User: A glutamate on a strand of the Actinocorallia lipoprotein LpqN shares its binding site with several leucines and aspartates. How does a 64-residue minibinder meet that surface?

Target: MRRASARLAAALAGAALLTGCVMEYPDPPDPAQPTSPPGERKVSRPKEAGGLVRVRFADEDYDPGPLTSGQKALIATYRVPSVDPDDTLHHSLVLAADAAPGQAEERRLHLVGQALGDLSSTTTLDQEVAPGPLGGKTLCGWTLTPEDGEILCSWSDGSTAGAITFPSAGAQEDDLVEIARTFAAMRHDIVR

Starting binder: MSIEPKEVFRAMREFFERHKELIRAIRDGDPDKRAALKAEALARIEEELGVNPAMAKFMLERML

Predicted starting complex, target first:
């Protein structure tokens, strides 16, 4: 069993001894109908996204690539509510931007490159995940190894693109499938 | 990059623990000092972990 065998600590039911240090991404609610039609969506930084809570810091210095008038780009961090606000290594980084029709896939790749830096040449983010009601292209992957890394998920649709990091929650080797649900819910709340 | 890829997040965790006060000062401190403190943090990451500027930026973004 992947959870139980994920580590000897999990086999000792260590994960079941839940404290504020065990990070489980929340079960998101079923997504509502999309807020805006494809092609008319905009990105935002809501106070809550996919059950995660926005941390106060936002770094607006990242390079989103070329933006035209009326397009926004944003960066934010979110945390699972049980994670200490000061434990920033277990926060999710969000890079998101508006895109013109036909531009969103190029922007998705650019934002992934910004999130990965030098790791972009050694990272494969090609596992398709369920996109939820917003549709579009949604891909996830481990940035390094399942044992000691993060999952990066990205989307593109008719008018938005983004990338979200999901720090490892511990001993779960198949977190990718479970995180895809949180990713879809966060995206649904970020994209208006 | 001189750090093995599998050691990147361990190195980030260790640096974060050593320099929590610097990281907190960037995140929560005086906005007028943020750019200088970020430059200091990037320089310390490069020096202490032996990584290039792009990797240092990657690491700092995860710490903030």
């Amino acid at each position: 069993m992947r959870r139980a065998s994920a580590r000897l600590a999990a086999a000792l039911a260590g994960a079941a001894l839940l404290t504020g240090c065990v990070m489980e991404y929340p079960d998101p609610p079923d997504p509502a109908q999309p807020t805006s039609p494809p092609g008319e969506r905009k990105v935002s930084r809501p106070k809550e996204a996919g059950g995660l809570v926005r941390v106060r810091f936002a770094d607006e210095d990242y390079d989103p690539g070329p933006l035209t008038s009326g397009q926004k780009a944003l960066i934010a961090t979110y945390r699972v509510p049980s994670v200490d606000p000061d434990d920033t290594l277990h926060h999710s980084l969000v890079l998101a931007a508006d895109a013109a029709p036909g531009q969103a896939e190029e922007r998705r790749l650019h934002l992934v490159g910004q999130a990965l830096g030098d790791l972009s040449s050694t990272t494969t983010l090609d596992q398709e995940v369920a996109p939820g009601p917003l549709g579009g292209k949604t891909l996830c992957g481990w940035t390094l190894t399942p044992e000691d890394g993060e999952i990066l998920c990205s989307w593109s649709d008719g008018s938005t693109a983004g990338a979200i990091t999901f720090p490892s929650a511990g001993a779960q080797e198949d977190d990718l499938v479970e995180i895809a649900r949180t990713f879809a819910a966060m995206r649904h709340d970020i994209v208006r | 990059m001189s750090i093995e890829p599998k050691e990147v997040f361990r190195a980030m965790r260790e640096f974060f623990e050593r320099h929590k006060e610097l990281i907190r000062a960037i995140r929560d401190g005086d906005p007028d000092k943020r750019a200088a403190l970020k430059a200091e943090a990037l320089a310390r990451i490069e020096e202490e972990l032996g990584v290039n500027p792009a990797m240092a930026k990657f690491m700092l973004e995860r710490m903030l």

Reply: That glutamate is the target's E150, which forms a salt bridge with binder R62 on helix 3. Binder helix 1 runs past target L144, L89 and D86, while helix 2 reaches target F57. The structures are computed, and every verdict on binding is deduced from them without measurement.

User: With this design as the baseline, what do the binder mutations R27→M and K57→R do?

Reply: R27, on helix 1, lies against target F57 and T88 and pairs with D86; K57, on helix 3, has no steady partner. The predicted effect is strongly negative, and no reliable complex emerges. Methionine cannot keep the salt bridge, a plausible cause, though the mutations are not separated.

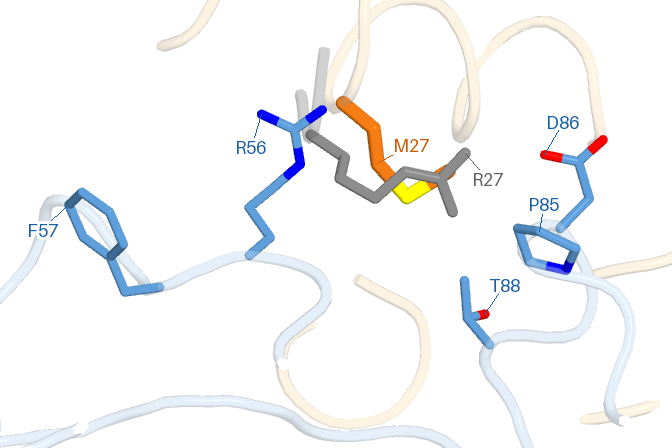
R27→M near target F57, D86 and T88, with the old side chain gray, the new one orange and target residues blue. These views use one predicted model apiece and draw its polar contacts as dashes; a bond that most other predictions lack is treated as absent in the text.

User: What about F16→H, K20→R and E61→R?

Reply: On helix 1, F16 rests on target L89 and K20 has no lasting contact. E61, on helix 3, grazes target L93 and Q114. Together the mutations have a positive predicted effect and enter the baseline.

H16 keeps target L89 and adds a hydrogen bond to T88, while R20 brushes D86. R61 lies along target I75 and L93 and bonds to the Q114 backbone. Arginine's long stem and polar tip may suit that mixed patch, but the credit is shared.

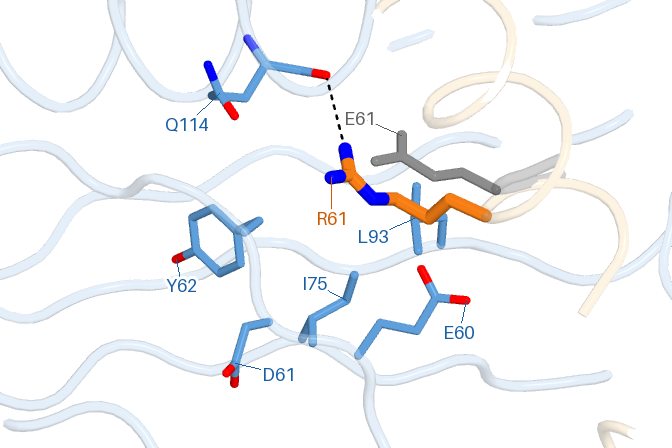
E61→R beside target I75, L93 and Q114.

User: How do K6→N and R62→G fare?

Reply: K6, on helix 1, only skims target L144, whereas R62 bonds to the target's A115 backbone as well as E150. The prediction is sharply negative, with no dependable pose. Glycine removes both interactions and tends to loosen helices, making it the likelier cause.

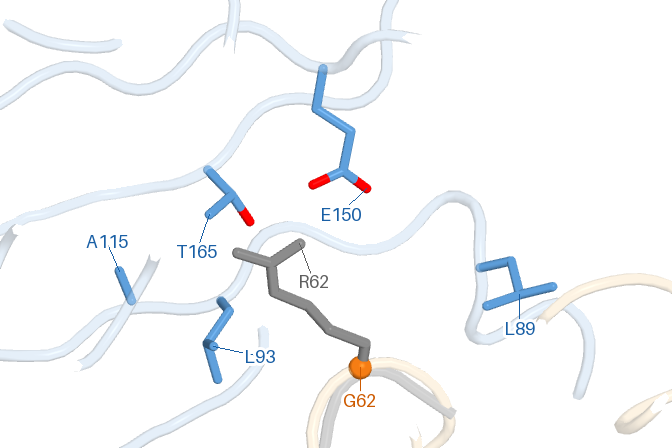
R62→G near target A115 and E150.

User: And E7→Q, F9→R and F58→R?

Reply: E7 makes no steady contact. F9, on helix 1, meets target L119, D148 and E150; F58, on helix 3, covers target A115, L116 and L119. A large negative effect is predicted, leaving the binder without a settled position. Putting charges in place of both rings probably disrupts packing around the leucines.

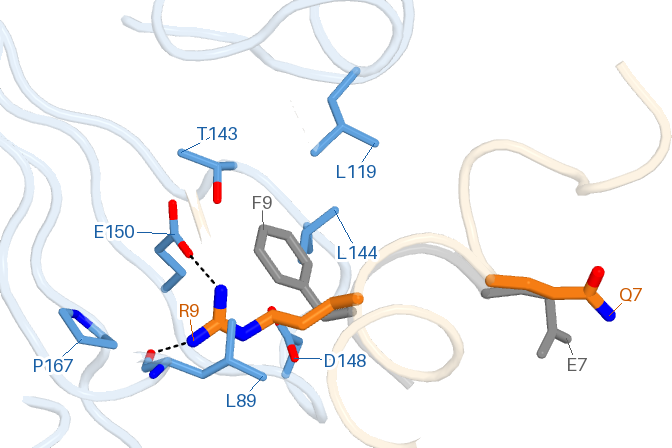
F9→R and E7→Q, with target L119, D148 and E150.

User: What happens with F9→E and L64→V?

Reply: F9 sits against target L119, D148 and E150, and the terminal L64 against target F57. The predicted effect is negative. E9 just grazes target H90 and D148, and V64 trades F57 for faint contact with R56 and T88. Glutamate may be repelled by the nearby acids, and valine may be too short.

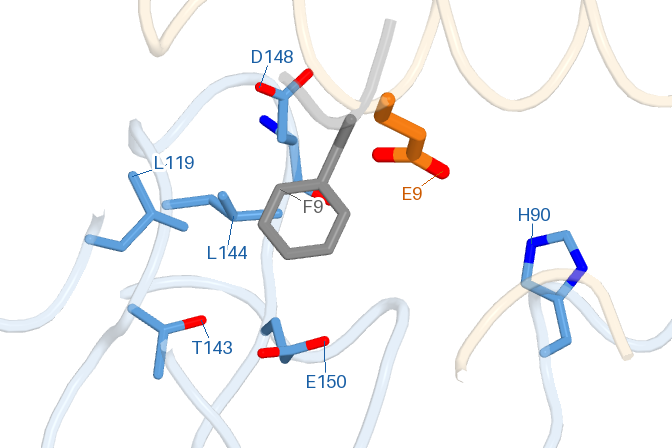
F9→E near target H90, D148 and E150.

User: How about F9→W, H16→F and R61→Y?

Reply: F9 occupies that same patch, H16 touches target T88 and L89, and R61 meets target I75, L93 and Q114. This candidate is neutral in the predictions, so the baseline stays.

W9 reaches target L89 and P167 alongside D148 and E150. F16 loses the bond to target T88, and Y61 swaps the target's Q114 backbone for that of D61. Gains and losses may cancel.

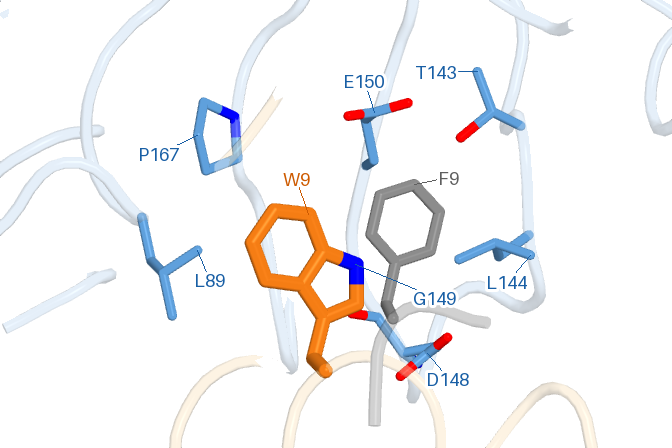
F9→W among target L89, D148, E150 and P167.

User: What do R61→F and R62→K do?

Reply: These arginines bond to the target backbone at Q114 and A115 respectively. The predicted effect comes out negative. F61 still covers target I75 and L93, and K62 still pairs with E150, but both backbone bonds disappear. This suggests that packing and charge alone do not replace arginine's hydrogen bonding.

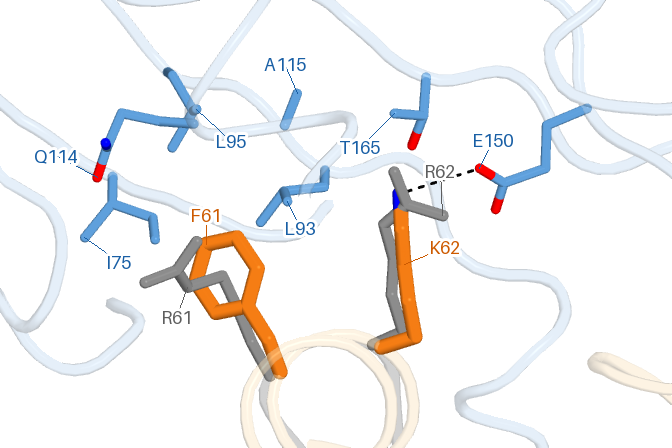
R62→K and R61→F, with target I75, L93, A115 and E150.

User: And R62→Q with L64→V?

Reply: R62 links target A115 and E150, while L64 leans on target F57. The effect is predicted to be heavily negative, with no trustworthy pose. Glutamine is shorter than arginine and uncharged, so the lost salt bridge may be responsible, although V64 could contribute.

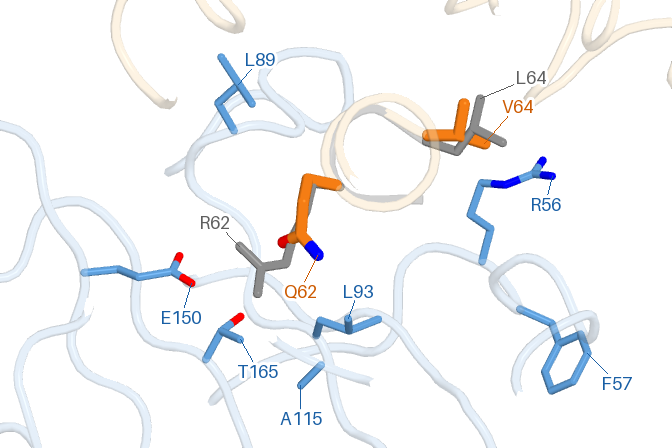
R62→Q and L64→V, with target F57, A115 and E150.

User: What of R61→F with R62→M?

Reply: R61 spans target I75, L93 and Q114, and R62 holds A115 and E150. The predicted effect is very negative, and no convincing complex forms. The candidate with F61 and K62 keeps its pose and differs only at binder position 62, which points to the value of a positive charge facing target E150.

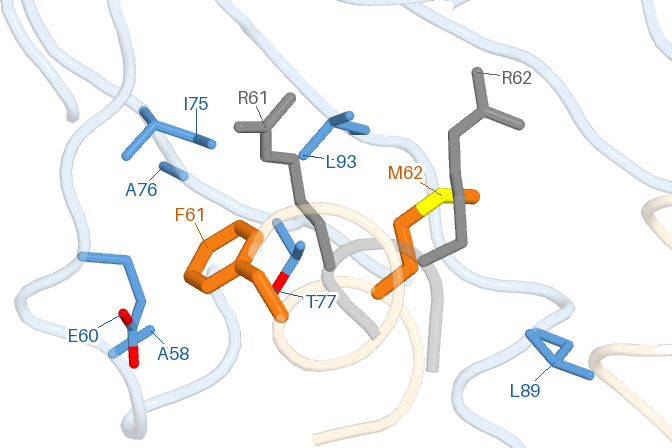
R61→F and R62→M, with target I75, L89 and L93.

User: How does P5→W with K38→N turn out?

Reply: P5, early in helix 1, touches target T122; K38, on helix 2, pairs with target E60 in this baseline. The predictions give a negative effect.

W5 spreads over target L116, L119, T143, L144 and E150, but N38 has no steady partner, and binder F9 loses target L119 and D148. The bulky ring may displace its neighbor, or the missing salt bridge may outweigh the added packing.

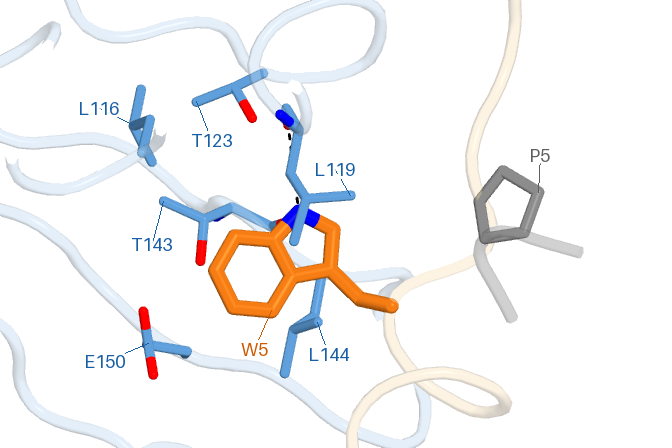
P5→W near target L116, L119 and L144, with the old binder overlaid on the new pose.

User: What about K6→L and F58→K?

Reply: K6 brushes target L144, and F58 lies on target A115, L116 and L119. The predicted effect is severely negative, without a reliable pose. As with the earlier arginine at binder position 58, a charge against these leucines is the suspect, though neither mutation appears alone.

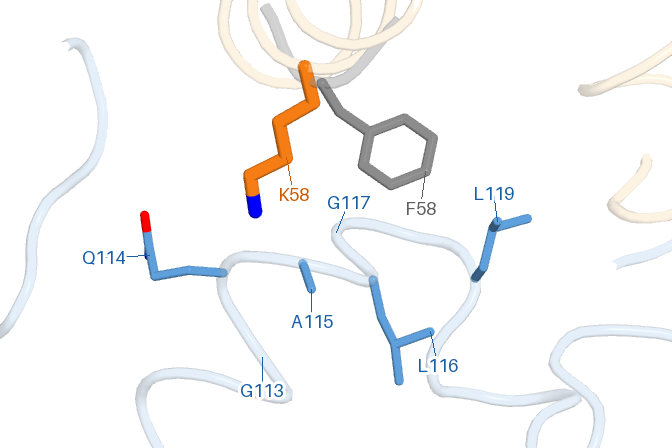
F58→K beside target A115, L116 and L119.

User: And F9→W with K57→R?

Reply: F9 contacts target L119, D148 and E150, while K57 hardly reaches target D61. Here the predicted effect is positive, and both mutations join the baseline.

W9 extends across target L89, L144, D148, G149, E150 and P167. Binder K38 also switches from target E60 to D59 and D61. R57 has no steady contact, so the broader ring is the likelier source of the gain. In the earlier tryptophan candidate, the mutations at 16 and 61 may mask that benefit.

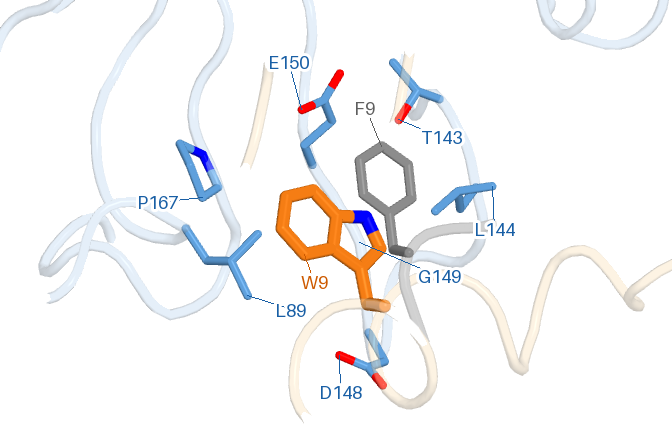
F9→W among target L89, L144, G149 and P167.

User: What follows from M55→K and F58→Y?

Reply: Both sit on helix 3, M55 against target L119 and F58 against L116 and L119. Their predicted effect is negative. K55 moves to target D118 without a salt bridge, while Y58 keeps both leucines. Adding a charge and a hydroxyl probably suits this oily patch poorly.

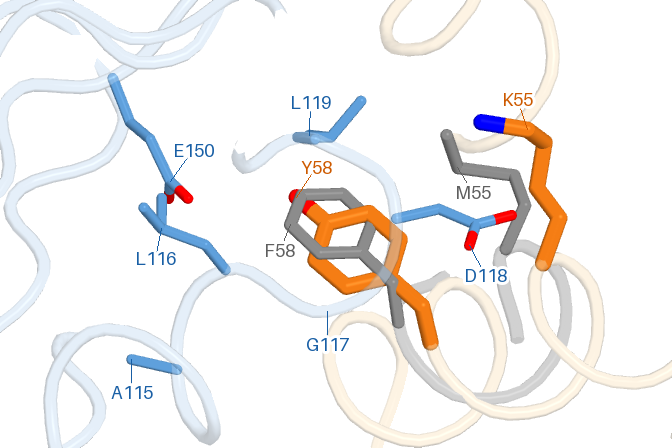
F58→Y and M55→K, with target L116, D118 and L119.

User: How do W9→K and M12→L compare?

Reply: W9 fills the patch around target L144, D148 and P167, and M12, a helical turn away, rests on target L89. A negative effect is predicted. L12 keeps that leucine, and K9 bonds to target S168 and the D148 backbone. Those bonds apparently fail to make up for the ring's broad packing.

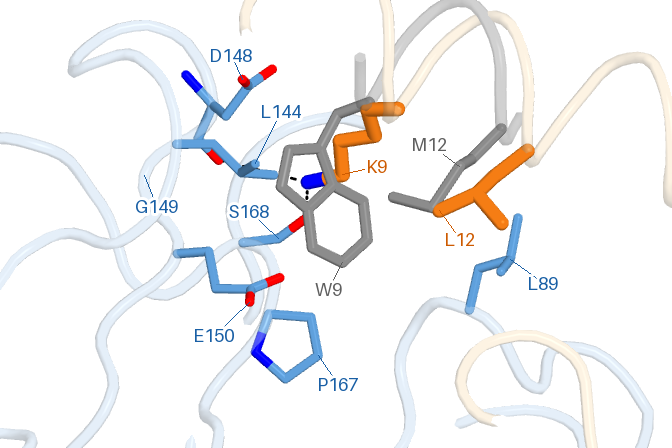
W9→K and M12→L, with target L89, D148 and S168.

User: What about I23→Q and F58→V?

Reply: I23, on helix 1, has no steady contact, and F58 covers target L116 and L119. The predicted effect is positive, making this the new baseline.

Q23 grazes target T88, and V58 keeps only L116. Binder H16 leaves target T88 and, along with R20, bonds to the D86 backbone, while binder D28 no longer sits close to that like-charged aspartate. A smaller nonpolar residue may let the binder settle differently, but the contacts do not show which mutation helps.

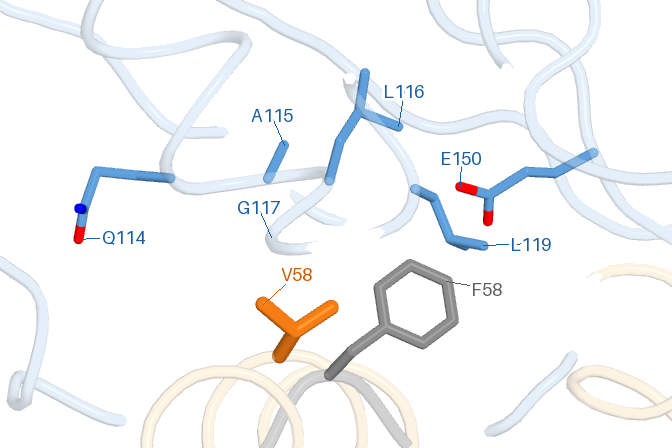
F58→V beside target L116 and L119.

User: And M12→S, R34→K and R61→I?

Reply: M12 rests on target L89, and R34, on helix 2, on target F57. R61 bonds to the target backbone at D61 and Q114 and lies against Y62 and L93. The predicted effect is strongly negative, with no credible pose. All the replacements are shorter, and isoleucine cannot make those bonds, so several losses may add up.

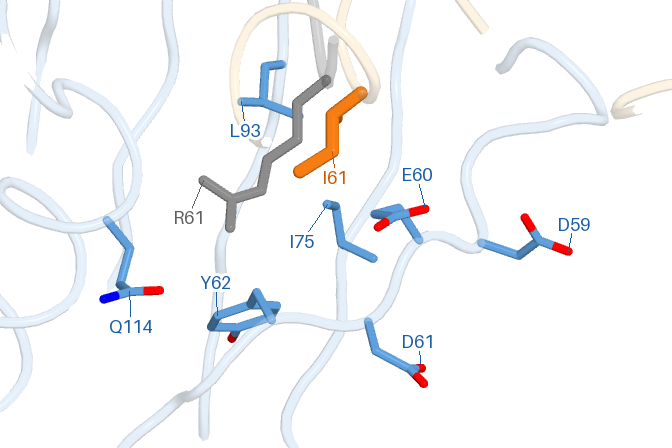
R61→I near target D61, Y62, L93 and Q114.

User: Which design is best overall, and what does this target want?

Reply: The best carries F9→W, F16→H, K20→R, I23→Q, K57→R, F58→V and E61→R. It is predicted to be far better than the start, with a confidently modelled interface.

Final binder: MSIEPKEVWRAMREFHERHRELQRAIRDGDPDKRAALKAEALARIEEELGVNPAMARVMLRRML

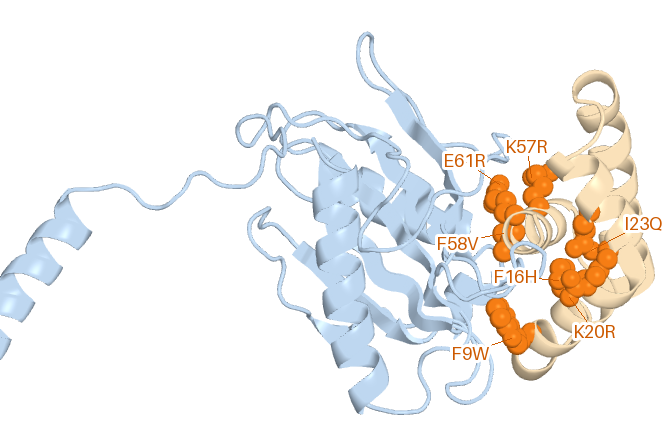
The final complex, with the target pale blue, the binder pale orange and side chains that differ from the start as orange spheres.

Reply: The predictions favor arginine at binder position 62, joining target E150 to the A115 backbone, and at 61, bonding to the backbone while lying on target L93. They favor a broad aromatic ring at 9, against target L144, D148 and P167, and nonpolar side chains at 12, 55 and 58 for target L89, L119 and L116. Valine is enough at 58.

Around target D86, the preferred design offers hydrogen bonds from binder H16 and R20 and salt bridges from R24 and R27. Binder R27, R34 and L64 cover target F57, and K38 pairs with a nearby acid.

The predictions argue against charges at 9, 55 or 58, tryptophan at 5, and replacing R27 or R62, especially with an uncharged residue. Because every candidate combines mutations, these preferences for individual positions remain inferences.